# Shaping a nanobody against a universal stress protein

The target is a universal stress protein from Oceanimonas.

Target sequence: MSVITHILYATDFSDGAAEAAALARDLAEVHGARLHLLHVITELDDRHRRGIPASVMEAFVKEVKTQAMADLHSFQRRYFQGLENQLTTELRLGHSADEILASATETGASLIVLGTRSRRGMEKWLIGSTAERVLRQSALPVLTVPKRS

Starting nanobody, numbered sequentially along the chain: QVQLQESGGGLVAAGGSLRLSCAASGNTSGLDVMGWYRQAPGKERELVASITSGGSTKYADSVKGRFTISRDNAKNTVYLAMASLKPEDTAVYYCAAILDLSRGRPPDYIRITEYWGQGTQVTVSS

This is the structural model for those sequences.
Amino acid sequence: MSVITHILYATDFSDGAAEAAALARDLAEVHGARLHLLHVITELDDRHRRGIPASVMEAFVKEVKTQAMADLHSFQRRYFQGLENQLTTELRLGHSADEILASATETGASLIVLGTRSRRGMEKWLIGSTAERVLRQSALPVLTVPKRS
Amino acid sequence: QVQLQESGGGLVAAGGSLRLSCAASGNTSGLDVMGWYRQAPGKERELVASITSGGSTKYADSVKGRFTISRDNAKNTVYLAMASLKPEDTAVYYCAAILDLSRGRPPDYIRITEYWGQGTQVTVSS
Repeated sequence: MSVITHILYATDFSDGAAEAAALARDLAEVHGARLHLLHVITELDDRHRRGIPASVMEAFVKEVKTQAMADLHSFQRRYFQGLENQLTTELRLGHSADEILASATETGASLIVLGTRSRRGMEKWLIGSTAERVLRQSALPVLTVPKRS
Repeated sequence: QVQLQESGGGLVAAGGSLRLSCAASGNTSGLDVMGWYRQAPGKERELVASITSGGSTKYADSVKGRFTISRDNAKNTVYLAMASLKPEDTAVYYCAAILDLSRGRPPDYIRITEYWGQGTQVTVSS
């Protein structure tokens, strides 16, 4: 009987995601666990609320959504091909840590897997702000996976 | 959670026909779009055809006029009739179902979940 039955893996599509994705895959296979692949779009923040006509906002969001779905499908192919029966993919828009924690609750996750690299490429930092907040606020086990240099 | 069960793949000679089916089970309320993707060796997964619960369809240009998607809403089943098959149609075909909770929401609200079948191999011999 495994404690790990549902794994939420959140990715920002960075080059460092390979190590985290490989580990999430191994854990899902070893435990026969379901894998929930999540991406959170954060690019539509406060600056898009100011005076932009609704039609311009709608077109921009459609383009971002389309590109994010394509990126998610490419990521799935690259790292999770062959796991389709155990895999669900999800796209959200919002604050990354909040949406990760919400998705983990809603899917009944027993483990959260994240990479630790900042998207800004700050090599001397071990952990980015998203991973730090998830670690601090999660009631679930959180596995952080560093990028190999 | 939604489970997708595919059937109908196999080996067929060029010019032949196959019919794929995919039945959805589990918590299927709210599913809107169902369809088929395919992936040939070394290639990106591509949309082949999709259909909404209302019957609106999309097709990849490469299959228009040869493939027909249809749907039985009562059975939560989608079908892909494939005719005039060519060797370049050889691929693993994946059923997908999409729950898009963004509908009717403000444009800055996005929440999309995709469910996948195991894939069924279609091989078209020359």

All structures and binding outcomes here are computed predictions, and none has been measured.

## Acidic side chains of the CDR3 loop

Q: What happens when the binder changes from E to L at position 114?

A: This candidate scores far below the starting design, which remains the reference, or best design so far. In the reference, E114 lies against the target's M69 and H73, hydrogen-bonds to H73 and T89, and pairs its backbone with T89. With leucine, no reliable binding pose emerges. The glutamate's polar end probably matters, since leucine has no side-chain group that can hydrogen-bond.

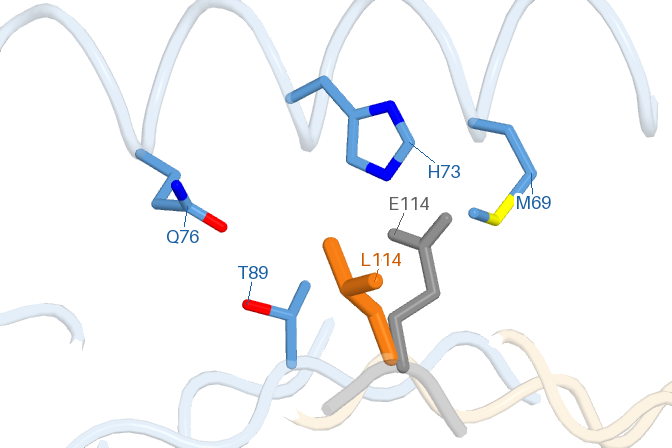
E to L at position 114 is shown with the old side chain in gray, the new one in orange, and target residues M69, H73, Q76 and T89 in blue. Here and below, any dashes link polar atoms that lie close in one sampled model; some don't hold up in repeat predictions, and the text doesn't count them.

Q: What about D to V at position 100?

A: The replacement is expected to reduce affinity sharply and is dropped. The binder's D100 forms a salt bridge with the target's K65, which uncharged valine cannot do. The candidate has no dependable pose, suggesting that this charge pair helps seat the loop.

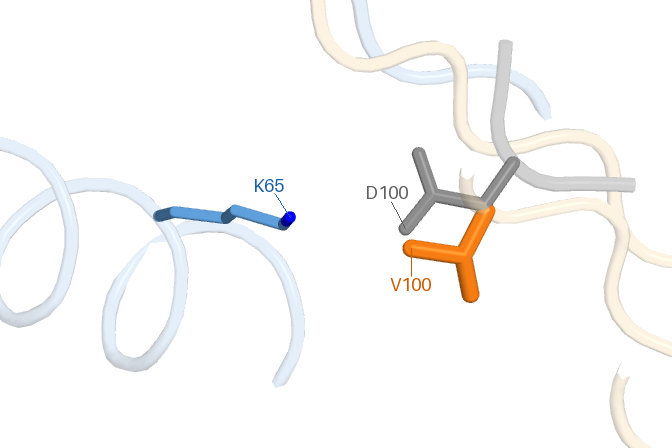
D to V at position 100 is shown near target K65, with the candidate laid onto the reference pose.

## The body of CDR3

Q: How does the binder fare with I to E at position 98, I to V at position 110 and I to W at position 112?

A: It scores above the reference and takes its place, so all three replacements carry forward. The binder's W112 keeps the isoleucine's contacts with the target's M69 and L91, including a backbone hydrogen bond to L91, and trades K65 for H73. The smaller V110 still rests on target K65, L91 and L93 but loses V61 and a backbone bond to L93. Position 98, previously without a steady partner, now grazes target M69 and H73.

The broad tryptophan ring may fit well between the target's helix and strand, though no replacement can be credited alone.

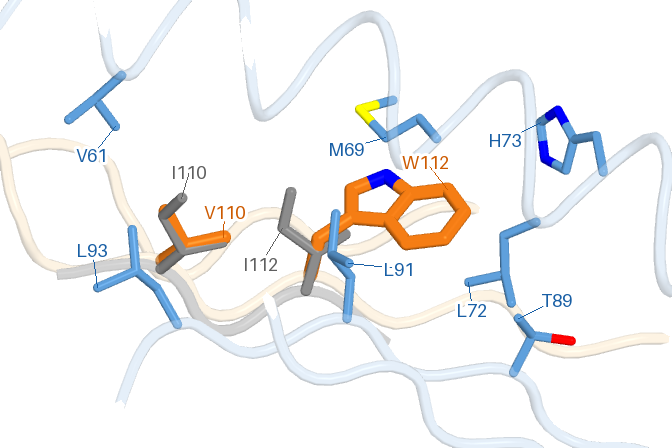
I to V at position 110 and I to W at position 112 are shown with target V61, M69, H73, L91 and L93.

Q: What follows from S to I at position 102, P to L at position 107 and D to N at position 108?

A: Predicted affinity drops steeply, and the reference stands. In the reference, the binder's P107 rests on target E58, while S102 only brushes K65 and D108 brushes V61 and L93. These modest contacts do not explain why the candidate has no reliable pose. A change in loop shape is one possibility.

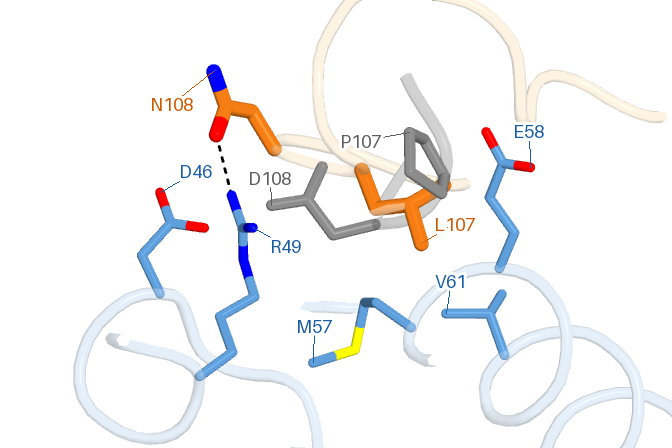
P to L at position 107 and D to N at position 108 are shown with target R49, M57, E58 and V61.

## Position 111 and its neighbours

Q: What is the effect of R to I at position 111, W to V at position 112 and E to H at position 114?

A: The candidate scores far below the reference and is set aside. The binder's R111 normally forms salt bridges with target E90 and E106, W112 covers M69, H73 and L91, and E114 hydrogen-bonds to H73 and Q76. Two charges and a large ring go at once, and no convincing pose remains. Any of these losses could contribute.

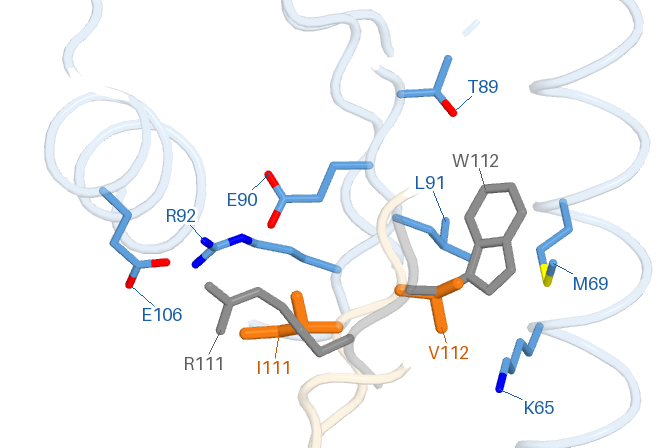
R to I at position 111 and W to V at position 112 are shown with target M69, E90, L91, R92 and E106.

Q: And R to K at position 111 alone?

A: This is expected to reduce affinity greatly, so arginine stays. Lysine keeps the salt bridge to target E106 and still lies against the like-charged R92, but loses the bridge to E90. Positive charge alone seems insufficient. Arginine's wide, forked tip can engage both glutamates, whereas lysine's single amino group reaches one here.

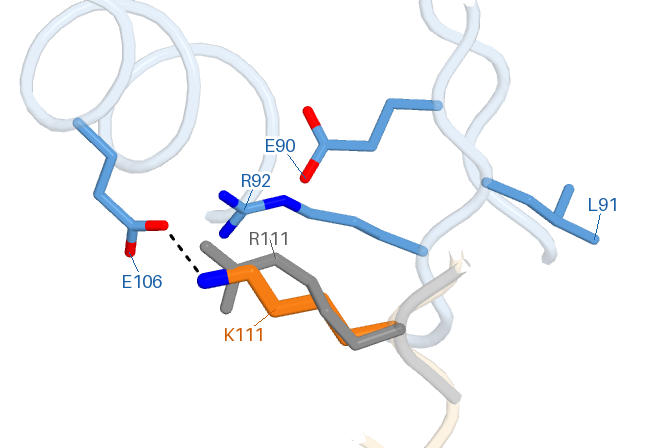
R to K at position 111 is shown with target E90, R92 and E106.

Q: Where do D to N at position 100, R to S at position 111 and Y to F at position 115 leave the binder?

A: They leave it far below the reference, and none is kept. The binder's N100 loses the salt bridge to target K65, and S111 touches R92 but bridges neither E90 nor E106. F115 rests on target T88 as tyrosine did. The pose shifts, bringing the binder's E98 to target K65, its E44 to target R77, and its R103 near the like-charged target R92. The two new salt bridges apparently cannot make up for the losses.

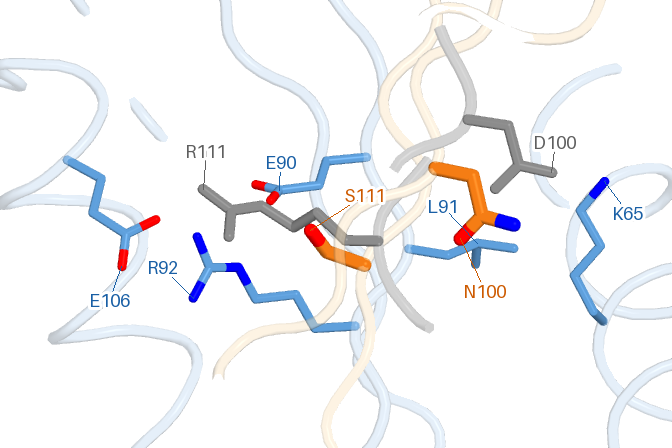
D to N at position 100 and R to S at position 111 are shown with target K65, E90, R92 and E106.

Q: What comes of S to G at position 102, R to N at position 111 and E to D at position 114?

A: A large fall in affinity is predicted, leaving the reference unchanged. No trustworthy pose is found. Asparagine lacks the charge that pairs with target E90 and E106, the shorter aspartate may not reach target H73 and Q76, and glycine may loosen the loop. Their effects cannot be separated.

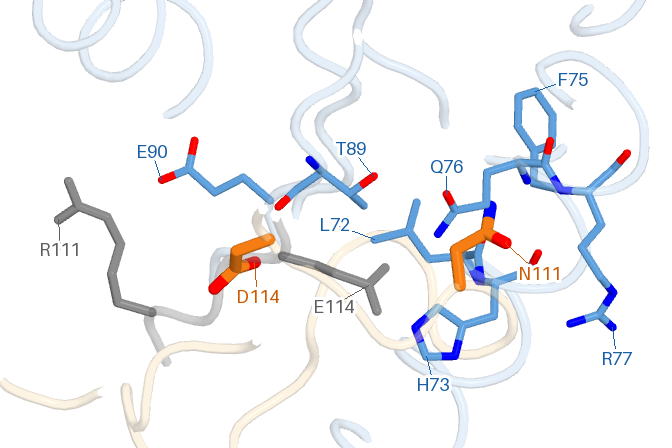
R to N at position 111 and E to D at position 114 are laid onto the reference pose near target H73, Q76, T89 and E90.

Q: How do R to E at position 111, W to F at position 112 and T to V at position 113 compare?

A: Together they score far below the reference and are discarded. The binder's T113 only skims target T89 and E90, and phenylalanine offers a smaller ring than W112. Glutamate, however, would face the target's acidic E90 and E106. Repulsion there is a plausible, though unisolated, reason that the candidate finds no reliable pose.

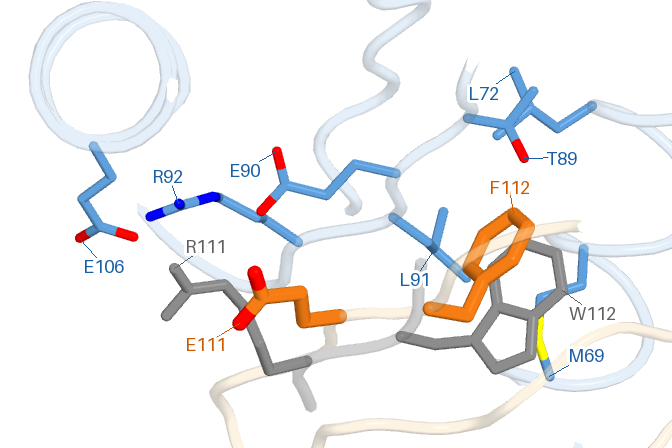
R to E at position 111 and W to F at position 112 are shown with target M69, E90, L91 and E106.

## Around position 110

Q: What happens with E to L at position 98, V to N at position 110 and T to L at position 113?

A: The combination is expected to reduce affinity severely, and the reference holds. The binder's E98 and T113 touch the target only lightly, whereas V110 nestles against target K65, L91 and L93. Polar asparagine may suit that largely oily patch poorly, but with three replacements and no dependable pose, the cause is uncertain.

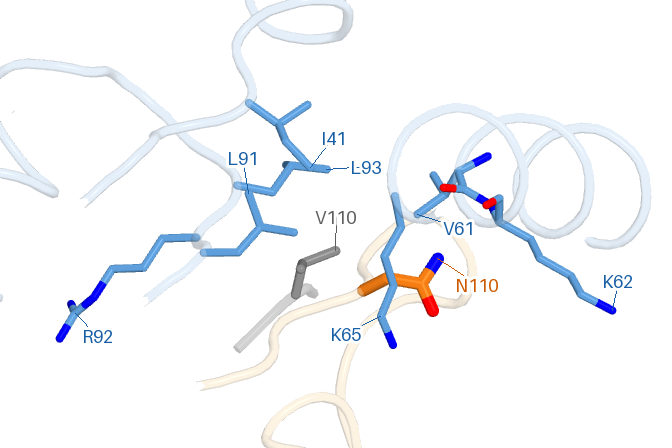
V to N at position 110 is laid onto the reference pose near target V61, K65, L91 and L93.

Q: What does V to I at position 110 do by itself?

A: It scores about level with the reference, so valine is retained. Restoring isoleucine brings back the contact with target V61 and the backbone bond to L93, while the binder's D108 comes near the like-charged target E43. Either branched hydrophobic residue seems to serve, which suggests that the earlier gain came from position 98, position 112 or both.

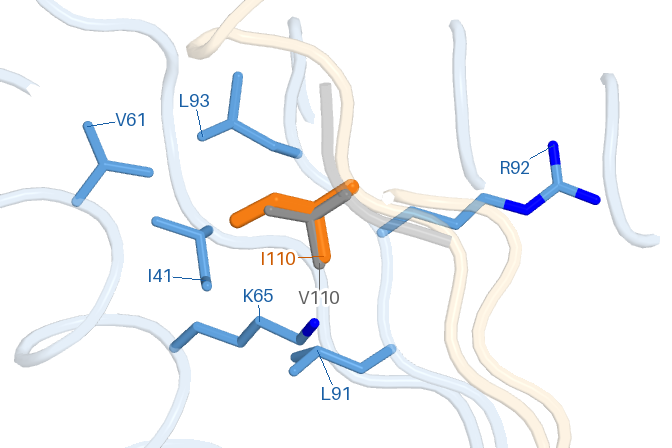
V to I at position 110 is shown with target V61, K65, L91 and L93.

## CDR3 along the target's helices and strand

Q: What results from D to W at position 108, Y to F at position 109 and T to I at position 113?

A: These are expected to enhance affinity, and the candidate becomes the reference. The binder's I113 now packs against target E90, which threonine only skimmed. W108 grazes target D46 and L93, and position 109 has no steady partner before or after. Closer packing at 113 or removal of the charge at 108 may help, but neither is tested alone.

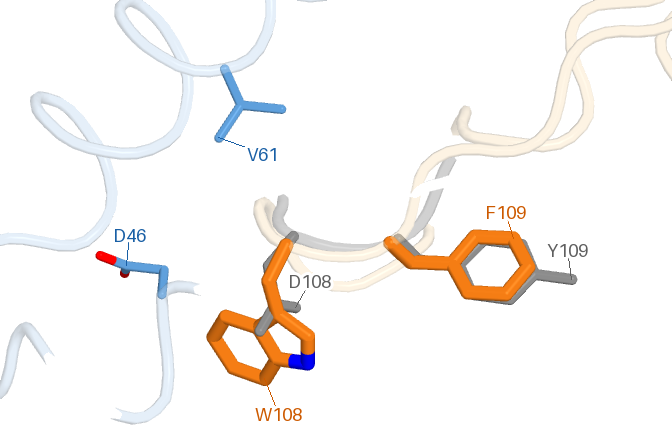
D to W at position 108 and Y to F at position 109 are shown with target D46 and V61.

Q: How about P to Y at position 107?

A: The candidate scores above the reference and succeeds it. In the outgoing reference, proline contacts target M57 and E58. Tyrosine keeps both and extends to V61, so its ring probably helps by covering more of this partly hydrophobic helical surface.

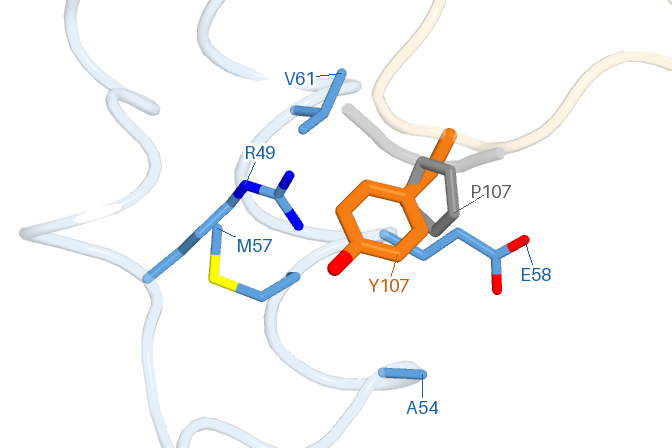
P to Y at position 107 is shown with target M57, E58 and V61.

Q: What is the effect of E to K at position 98?

A: It is expected to reduce affinity, so glutamate stays. Lysine still brushes target M69 but no longer H73. Elsewhere, the binder's D100 loses its salt bridge to target K65, W112 loses contact with target H73, and the framework's R45 loses a backbone hydrogen bond to target Q81. The added positive charge may disturb the pairing around K65.

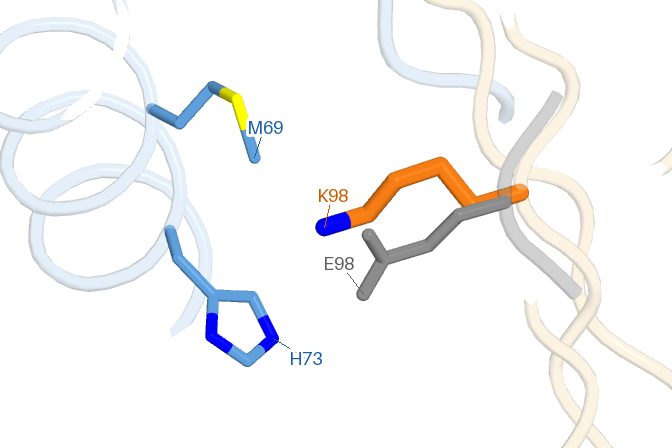
E to K at position 98 is shown with target M69 and H73.

Q: How does the binder fare with Y to I at position 107, W to L at position 108 and Y to L at position 115?

A: It scores below the reference, and all three aromatic residues are retained. The binder's I107 keeps target M57 and E58 but loses V61. L108 settles on target M57, while L115 only grazes target L87 and T88, where tyrosine packed on T88. The binder's E114 and W116 also lose their contacts with target Q76. The smaller side chains may cover the surface less well, though their individual effects are unknown.

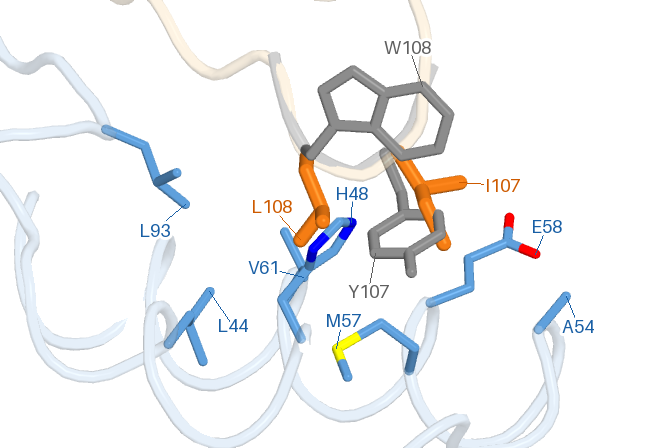
Y to I at position 107 and W to L at position 108 are shown with target M57, E58, V61 and L93.

Q: What follows from V to A at position 110?

A: Predicted affinity falls sharply, and valine stays. Alanine keeps the packing and backbone bond with target L93 but loses K65 and L91. Target K65 also switches its salt bridge from the binder's D100 to E98. Since valine and isoleucine score alike, alanine is probably too small to fill this site.

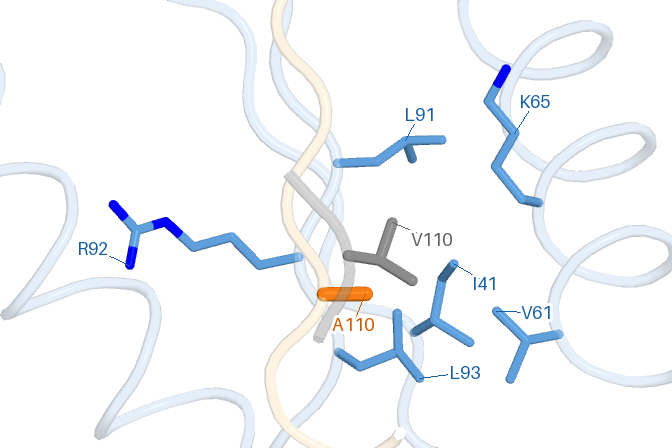
V to A at position 110 is shown with target V61, K65, L91 and L93.

## The whole interface

The best design is the reference reached with P to Y at position 107. It also carries E98, W108, F109, V110, W112 and I113, scores far above the start, and has a confidently predicted interface.

Final sequence: QVQLQESGGGLVAAGGSLRLSCAASGNTSGLDVMGWYRQAPGKERELVASITSGGSTKYADSVKGRFTISRDNAKNTVYLAMASLKPEDTAVYYCAAELDLSRGRPYWFVRWIEYWGQGTQVTVSS

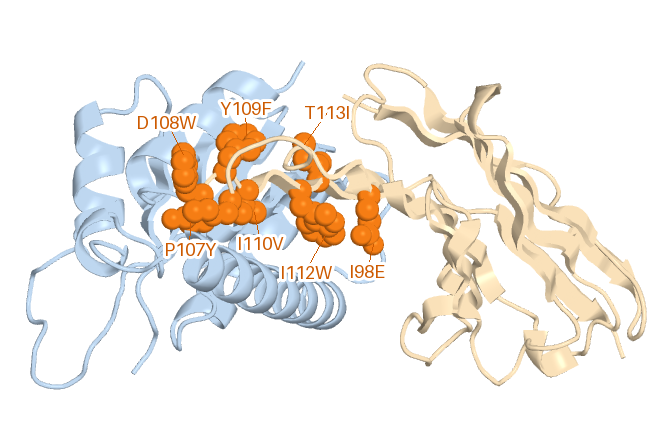
The final complex is shown with the target in pale blue, the binder in pale orange, and side chains that differ from the start as orange spheres.

The predictions favor a CDR3 that runs along the target's strand, with backbone hydrogen bonds from binder positions 110, 112 and 114 to target L93, L91 and T89. The binder's framework adds contacts around target Q76, Q81, E84 and N85.

Among polar side chains, they favor arginine at 111 for target E90 and E106, aspartate at 100 for K65, and glutamate at 114 for H73 and Q76. For packing, they favor valine or isoleucine at 110 against target K65, L91 and L93, and tyrosine at 107 against M57, E58 and V61. Tryptophan at 112 and isoleucine at 113 also fit, although each is supported only in combination with other replacements.

They disfavor swapping the acids at 100 or 114 for hydrophobic residues, placing lysine at 98, shrinking 110 to alanine, and giving up arginine at 111, even for lysine.